Side-chain swaps in a minibinder against a Mesorhizobium integrase

The target was an integrase from an unclassified Mesorhizobium, possibly just one domain of the protein.

Target sequence: MSKRDRELITELKAVLISQQYSPVVIRNYCAYAQEFLDCLAQRKILVADVTKARVERYLCDAIALFRRHRGRRPGPRWQQIPCAGIHALLRLVQGQWPPAPKATCAADALRFTICDEYETWLREERGFARPSIDAFLSEARHFLAWQLERCGANDLRIWASATSTGIWTCVR

Starting binder sequence: SEELEKKFDQQYYEIFRQHVDAIKNGNTTVTARQIFDEAAEKAGLSEEDANLVREPRIGFIAFLLRKFLGIQ

Predicted starting complex, target first:
């Protein structure tokens, strides 16, 4: 483990103490952050260059390793604590984590805008609680994914071409 | 049931698109609930299957109609 990695873990601990986390949580978050840093070092990946896909791959590999050693899959809560520790480290290093979603094409940008505005409408105009908002967004994402898969980005533009007053600024 | 869901999604999109075109041409007598009910009927969805997704899907149709097509 490098000197920089030790300095990062020391800094993470200080941040978590300042945010009034319990000693048990701080110990666990730092241990999982340390394991993640060791994995990055073995693969020669800088922590500043870590992507969302890399974290997802790491957690998938950790599940596979758990299954190999224990003979069964871990429970759903097993990932929550390692994930939280890794996220705390990445927020320290990168400033924001998870990163804001980046559209890879015009269709992605449109879908993200629709979902963001739908969430805002559900919260501010309809007054829904978070669990209900999550359920409604899940169905909206399902519909939009189906539409994109079947009909392509051009069919989503049918909705945006409600001529000159569309909510979808990304199609202007 | 996966095949039935795909059939419903196809009917839902087709029916919704037909109403969007009519709305753009000045016909605004349809509601989000009517669009959902028509799609569920044409897809052959049972009442039980329709109820699993009814309110979240009607909510999204209503949002689309309101925000992008000026209805209600």
């Amino acid at each position: 483990m490098s000197k920089r990695d030790r300095e990062l873990i020391t800094e993470l601990k200080a941040v978590l103490i300042s945010q009034q986390y319990s000693p048990v949580v701080i110990r666990n978050y730092c241990a999982y952050a340390q394991e993640f840093l060791d994995c990055l070092a073995q693969r020669k990946i800088l922590v500043a260059d870590v992507t969302k896909a890399r974290v997802e791959r790491y957690l998938c590999d950790a599940i596979a390793l758990f299954r190999r050693h224990r003979g069964r899959r871990p429970g759903p809560r097993w990932q929550q604590i390692p994930c939280a520790g890794i996220h705390a480290l990445l927020r320290l290093v990168q400033g924001q984590w998870p990163p804001a979603p980046k559209a890879t094409c015009a269709a992605d940008a449109l879908r993200f805008t629709i979902c963001d505005e739908y969430e805002t409408w559900l919260r501010e105009e309809r007054g829904f609680a978070r669990p209900s908002i999550d359920a409604f967004l899940s169905e909206a994402r399902h519909f939009l994914a189906w539409q994109l898969e079947r009909c392509g980005a051009n069919d989503l533009r049918i909705w945006a071409s409600a001529t000159s007053t569309g909510i979808w600024t990304c199609v202007r | 049931s996966e095949e039935l869901e795909k059939k419903f999604d196809q009917q839902y999109y087709e029916i919704f698109r037909q109403h969007v075109d009519a709305i753009k041409n000045g016909n605004t007598t349809v509601t989000a609930r009517q669009i959902f009910d028509e799609a569920a009927e044409k897809a052959g969805l049972s009442e039980e299957d329709a109820n699993l997704v009814r309110e979240p899907r009607i909510g999204f149709i209503a949002f689309l109609l309101r925000k992008f097509l000026g209805i209600q």

Every structure and outcome described here came from computer prediction, and none was confirmed by experiment.

The first design carried the swap F63K, which was predicted to diminish binding greatly. In the starting binder, Phe63 on helix 3 lay against the target's Glu117, Tyr118 and Trp121, whereas the lysine variant could not be placed reliably on the target. A nearby glutamate might seem to invite a lysine, but the position also faced two aromatic rings, and a flexible, charged side chain was probably a poor cover for them. The starting binder remained the incumbent, the best design so far.

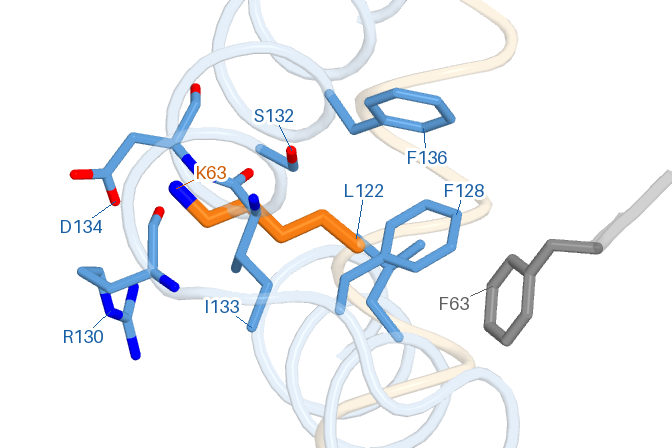
F63K is shown with the variant laid onto the earlier pose, near the target's Phe128, Arg130 and Phe136, with the old side chain gray, the new one orange and target residues blue. These views use one predicted model apiece and draw its polar contacts as dashes; a bond that most other predictions lack is treated as absent in the text.

The second design combined Y13K, G59M, F63V and R66L, and was computed to be unfavorable. On helix 1, the binder's Tyr13 had rested on the target's Trp146, Gln147 and Cys151 and hydrogen-bonded to Asp155. On helix 3, Gly59 and Arg66 had only grazed the target. The variant had no dependable pose. Losing two aromatic side chains was a plausible cause, but the effect could not be assigned to any one of the four swaps, and none was kept.

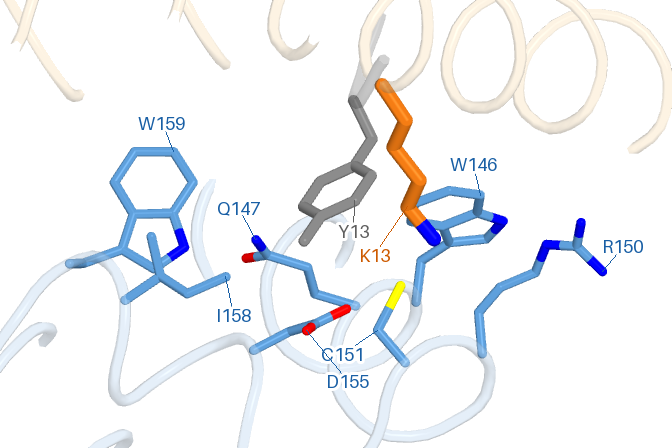
Y13K is shown with the variant laid onto the earlier pose, among target residues including Trp146, Gln147, Cys151 and Asp155.

Next came F60A, for which the prediction was sharply diminished binding. The binder's Phe60, on helix 3, had sat among the target's Ile114, Tyr118, Ala140, Phe143 and Leu144, with a backbone hydrogen bond to Tyr118. With alanine, no clear binding arrangement emerged. A methyl group would leave most of this hydrophobic pocket empty, which suggested that the ring served as an anchor.

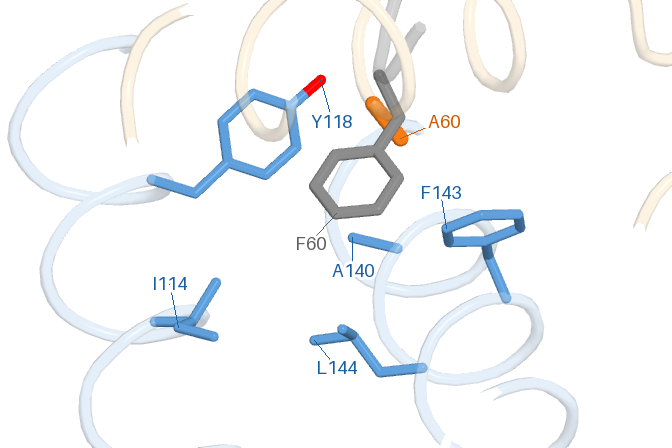
F60A is shown with the target's Ile114, Tyr118, Ala140, Phe143 and Leu144.

The swap F60M was computed to be unfavorable, though less severely than alanine. Methionine offered the same target pocket more nonpolar bulk, yet the complex was still modelled without confidence. Hydrophobicity alone was apparently insufficient. The flat, rigid ring probably fitted among the target's Tyr118 and Phe143 in a way that a flexible chain could not.

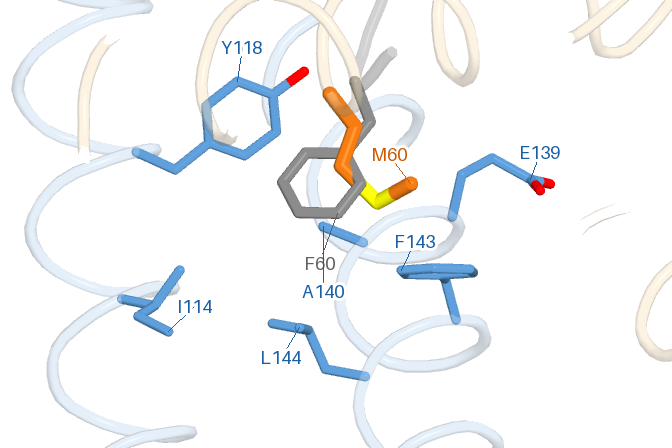
F60M is shown with target residues including Ile114, Tyr118, Phe143 and Leu144.

A design with Y12N, E55R, F60D and F63Y was predicted to diminish binding by a wide margin. In the incumbent, Tyr12 on helix 1 leaned on the target's Phe143, and Glu55 on helix 3 brushed its Phe136. The variant's position on the target was uncertain. Aspartate at binder position 60 was a natural suspect, since burying a charge in a hydrophobic pocket is costly, but the other three swaps could be neither blamed nor cleared.

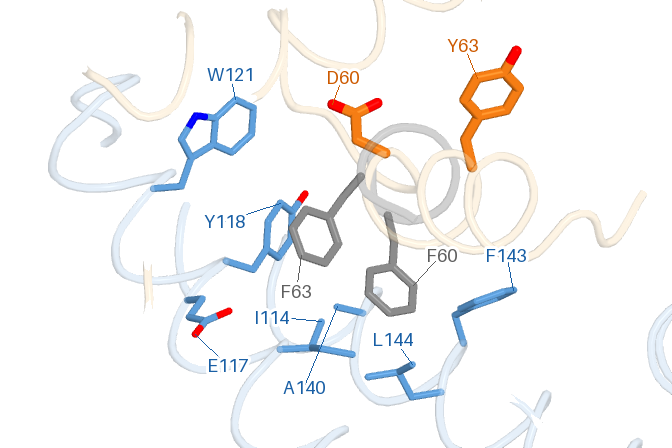
F60D and F63Y are shown with target residues including Glu117, Tyr118, Trp121 and Phe143.

With F63L, predicted binding was essentially unchanged. The binder's Leu63 kept the contacts with the target's Glu117 and Tyr118, gave up Trp121 and reached Ile114. The pose shifted, bringing the binder's Leu64 against the target's Ile114 and Phe143 and giving its Pro56 a backbone hydrogen bond to Tyr118. In exchange, contacts with the target's Glu139, His142 and Cys151 were lost. Gains and losses seemed to balance, so a ring was not strictly required here. The incumbent stayed.

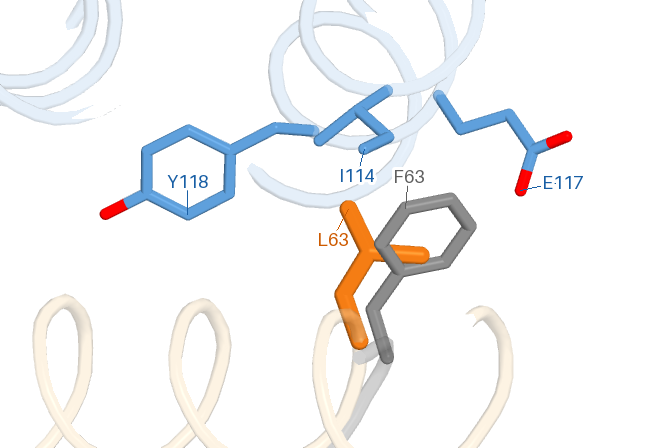
F63L is shown with the old binder laid onto the new pose, beside the target's Ile114, Glu117 and Tyr118.

The swap K24R was computed to be neutral and was not adopted. The binder's Lys24, on helix 1, had skimmed the target's Ile158 and Ser161, and arginine skimmed Ile158 and Ala162. Exchanging one long, positive side chain for another at the rim of the interface presumably altered little.

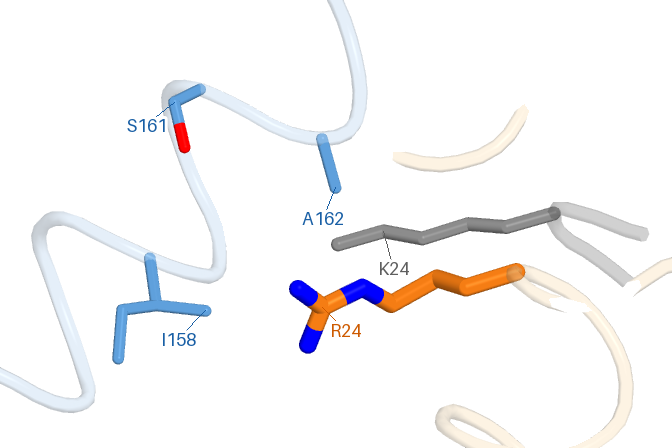
K24R is shown with the target's Ile158, Ser161 and Ala162.

Together, E5D, K24I, E55D and F63S were computed to be highly unfavorable, and they left no trustworthy pose. The binder's Glu5, on helix 1, had made no steady target contact, and Lys24 and Glu55 were peripheral. Only Phe63 had been well engaged, so a small, polar serine facing the target's Tyr118 and Trp121 was a likely contributor, although it was not tested alone.

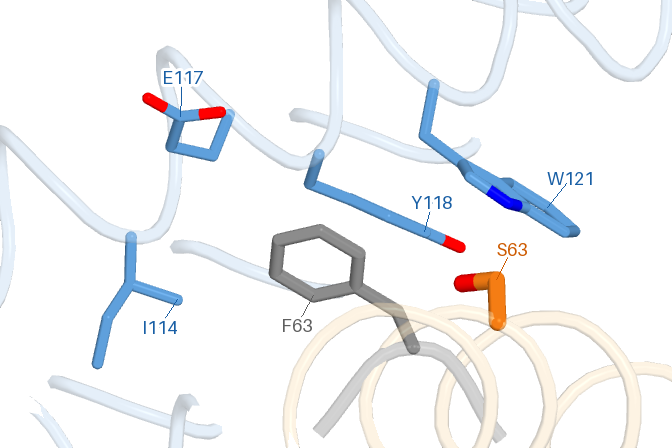
F63S is shown with the target's Ile114, Glu117, Tyr118 and Trp121.

The single swap E55Y was predicted to diminish binding greatly. The binder's Glu55 had made only glancing contact with the target's Phe136, and tyrosine might have been expected to add aromatic packing there. Instead, the complex could no longer be modelled with confidence. The contacts did not explain the loss, but it showed that a lightly engaged position is not necessarily free to vary.

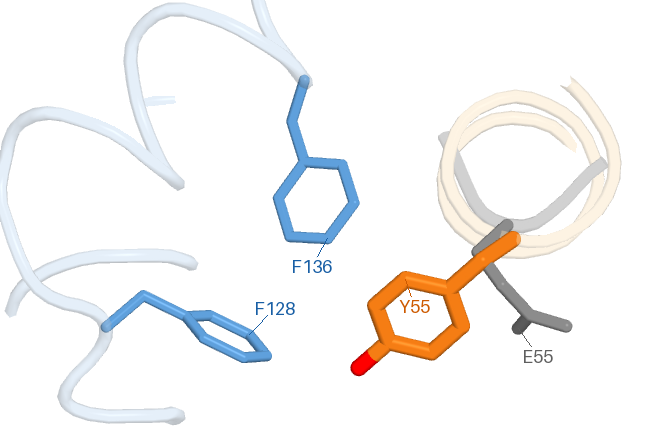
E55Y is shown with the target's Phe128 and Phe136.

The following design brought together K6E, Y13W, R17K and G59M. It was predicted to boost binding and became the incumbent. On helix 1, Lys6 had made no steady contact, whereas Glu6 formed a salt bridge with the target's Arg150 and a hydrogen bond to Trp146. The binder's Trp13 retained the tyrosine's contacts, including the hydrogen bond to Asp155, and spread onto the target's Phe143 and Trp159. Its Lys17 touched the target's Ile158, as arginine had, and added a salt bridge with Asp155.

On helix 3, where Gly59 had no side chain to offer, Met59 lay across the target's Tyr118, Trp121, Leu122, Arg126, Phe128 and Phe136. One hydrogen bond was lost, between the binder's Asp9 and the target's His142. Better charge pairing and broader nonpolar packing were both reasonable explanations for the gain, but the credit belonged to the four swaps as a group.

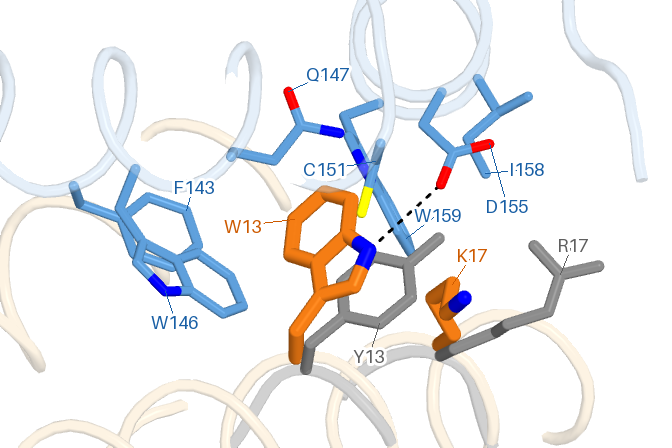
Y13W and R17K are shown with the old binder laid onto the new pose, among target residues including Phe143, Trp146, Asp155 and Trp159.

Against this new incumbent, the combination of K24Q, F60M, F63I and F68L was computed to be strongly unfavorable. The binder's Lys24 had no steady contact, but Phe60 and Phe63 occupied their usual sites, and Phe68 on helix 3 rested on the target's Trp159. With all three rings replaced, no convincing pose remained. The result agreed with that of F60M alone, while leaving the separate costs of the other swaps unknown.

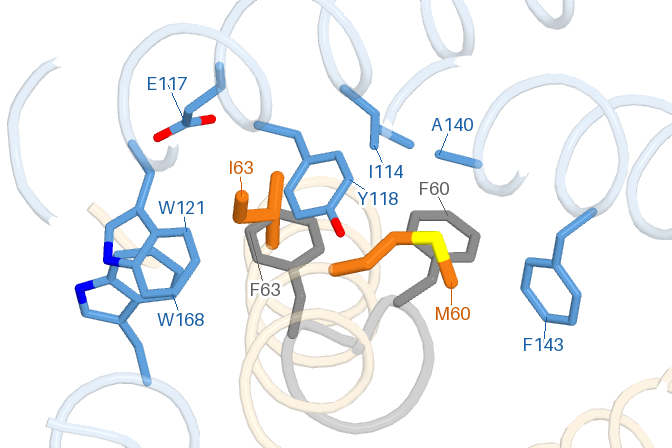
F60M and F63I are shown with target residues including Ile114, Tyr118, Trp121 and Phe143.

On its own, F63M was predicted to diminish binding. The binder's Met63 still met the target's Tyr118 and Trp121, lost Glu117 and reached Trp168, while its Phe68 picked up the target's Ala162. These new contacts evidently did not compensate. Since leucine had been tolerated in the starting binder, the trouble may have been methionine's slender, flexible shape more than the absence of a ring.

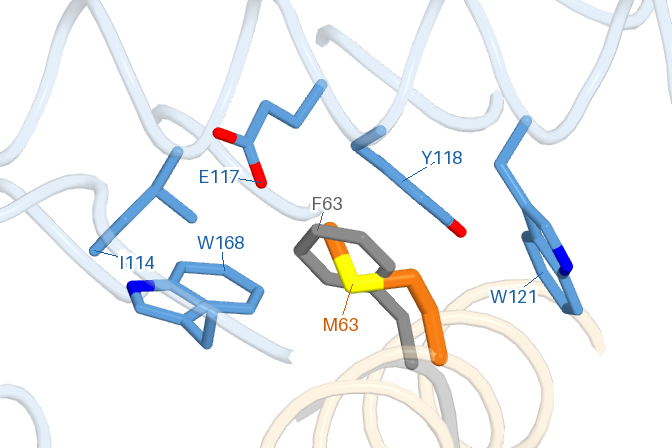
F63M is shown with the target's Ile114, Glu117, Tyr118, Trp121 and Trp168.

The swap W13L made no appreciable difference to predicted binding. Of the tryptophan's broad footprint, leucine kept only the target's Phe143 and Gln147, and it could not hydrogen-bond to Asp155. The pose shifted, however, and the binder's Glu6, Asp9 and Lys67 gained packing on the target's Trp146, Phe143 and Ala162, respectively. Those contacts may have offset the loss. Trp13 stayed in the incumbent, but it did not appear indispensable.

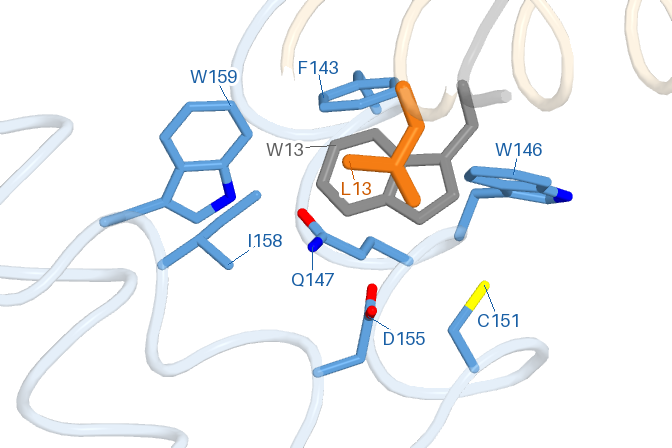
W13L is shown with target residues including Phe143, Trp146, Gln147 and Asp155.

A design with H19K was computed to be favorable, and the swap was carried forward. Neither histidine nor lysine at this helix 1 position made steady contact with the target. The one new contact was elsewhere, between the binder's Glu6 and the target's Trp146. Lysine generally suits a helix better than histidine does, so an indirect effect was possible, but the contacts offered no clear explanation.

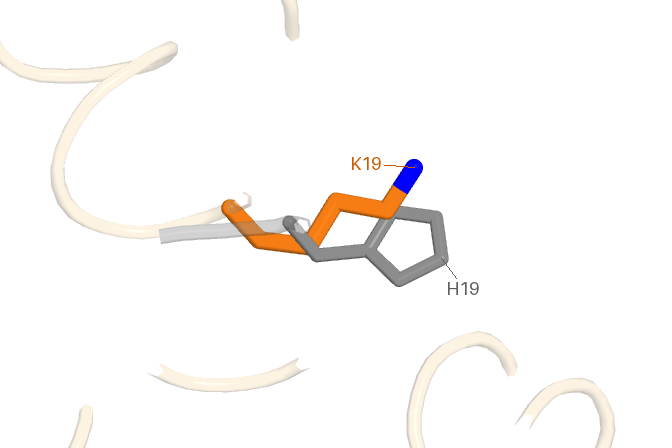
H19K is shown with no target residue close enough to be drawn.

For M59S, the computed effect was negligible, and methionine was retained. The binder's Ser59 gave up most of the packing on the target's patch around Trp121, Leu122 and Phe128, keeping Phe136 and forming a hydrogen bond to Tyr118. Meanwhile, the binder's Phe63 and Lys67 both reached the target's Trp168. The methionine had looked important from its many contacts, yet a small polar residue with a hydrogen-bond partner apparently served about as well.

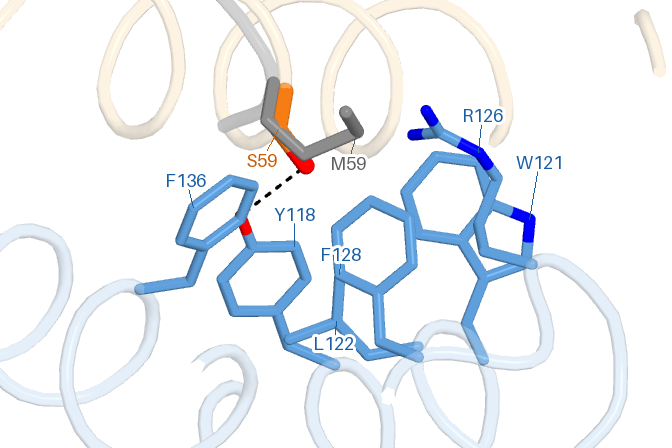
M59S is shown with the target's Tyr118, Trp121, Leu122, Arg126, Phe128 and Phe136.

The swap Y12L was predicted to boost binding and gave a new incumbent. The binder's Tyr12 had pressed against the target's Phe143, which leucine scarcely reached. The binder's Asp9 now packed on Phe143 and its Trp13 extended to the target's Leu156, while its Glu6 lost both the hydrogen bond and the packing with Trp146. The smaller side chain may have let its neighbors on helix 1 settle better, so that less direct contact at one position benefited the whole.

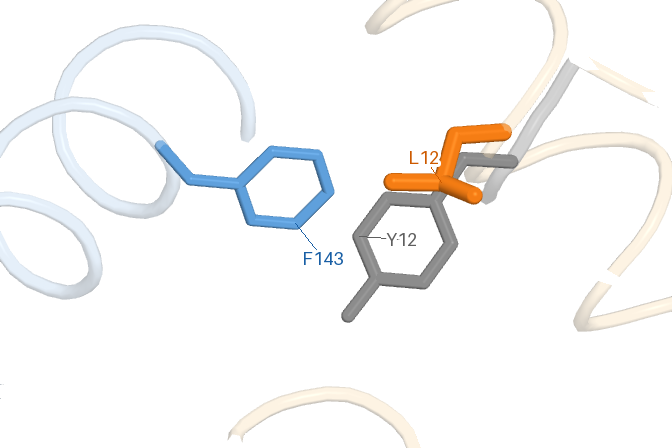
Y12L is shown with the target's Phe143.

The swap F63E was computed to be very unfavorable. In the incumbent, Phe63 contacted the target's Glu117, Tyr118, Trp121 and Trp159. In a shifted pose, glutamate kept only Tyr118 of these, touched Phe136 and formed a salt bridge with the target's Arg126. The binder's Val20 and Phe60 gained contacts, while Gln10, Trp13 and Pro56 each lost one. The salt bridge probably could not repay the lost nonpolar packing, and either sign of charge had now fared badly at this position.

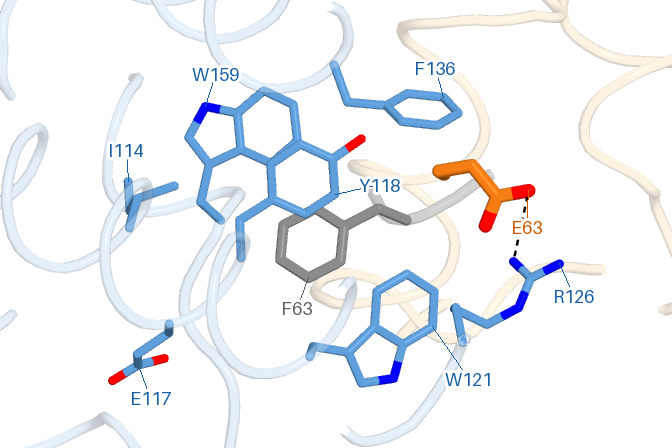
F63E is shown with target residues including Glu117, Tyr118, Trp121, Arg126 and Phe136.

With E5S, predicted binding stayed about level, and the incumbent was kept. The binder's Glu5 had by then acquired a hydrogen bond to the target's His142. Serine made no steady contact, while the binder's Leu12 moved onto the target's Phe143. A hydrogen bond at the edge of an interface competes with water, so this one was probably worth little.

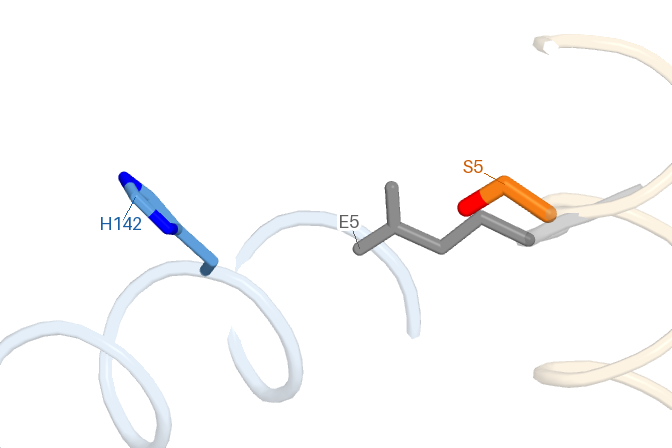
E5S is shown with the target's His142.

The best design overall carried K6E, Y12L, Y13W, R17K, H19K and G59M. It was predicted to bind far better than the starting binder, and its interface was modelled with confidence.

Final binder sequence: SEELEEKFDQQLWEIFKQKVDAIKNGNTTVTARQIFDEAAEKAGLSEEDANLVREPRIMFIAFLLRKFLGIQ

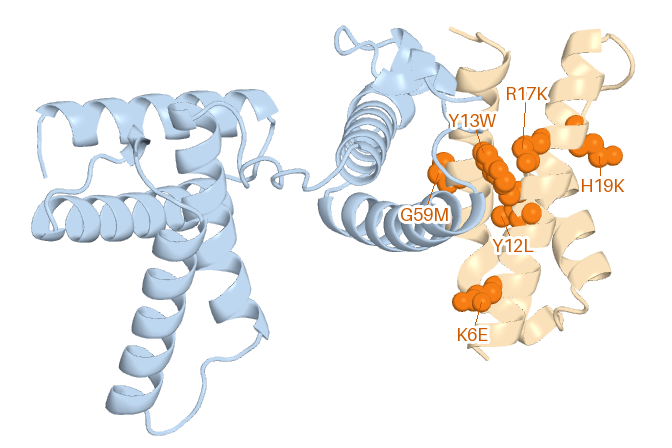
The whole final complex is shown with the target pale blue, the binder pale orange and the side chains that differ from the start as orange spheres.

For this target, the predictions favored a hydrophobic core on binder helix 3. Position 60 did best with phenylalanine, filling the pocket of the target's Ile114, Tyr118, Ala140, Phe143 and Leu144. Position 63 called for phenylalanine against the target's Tyr118 and Trp121, with leucine a comparable option in the starting binder. Position 59 accepted methionine or serine. Around this core, the best design set Pro56 on the target's Phe136 and Phe68 on its Trp159, and paired Arg57 and Lys67 with the target's Glu139 and Glu117, although none of these was tested individually.

On binder helix 1, the predictions favored leucine over tyrosine at position 12, lysine over histidine at the noncontacting position 19, and tryptophan or leucine at position 13, facing the target's Phe143 and Gln147. Lys17, paired with the target's Asp155, and Glu6 were supported only as part of a group, while positions 5 and 24 each tolerated a change. The predictions argued against a smaller or more flexible residue at binder position 60, a charge or methionine at 63, and tyrosine at 55.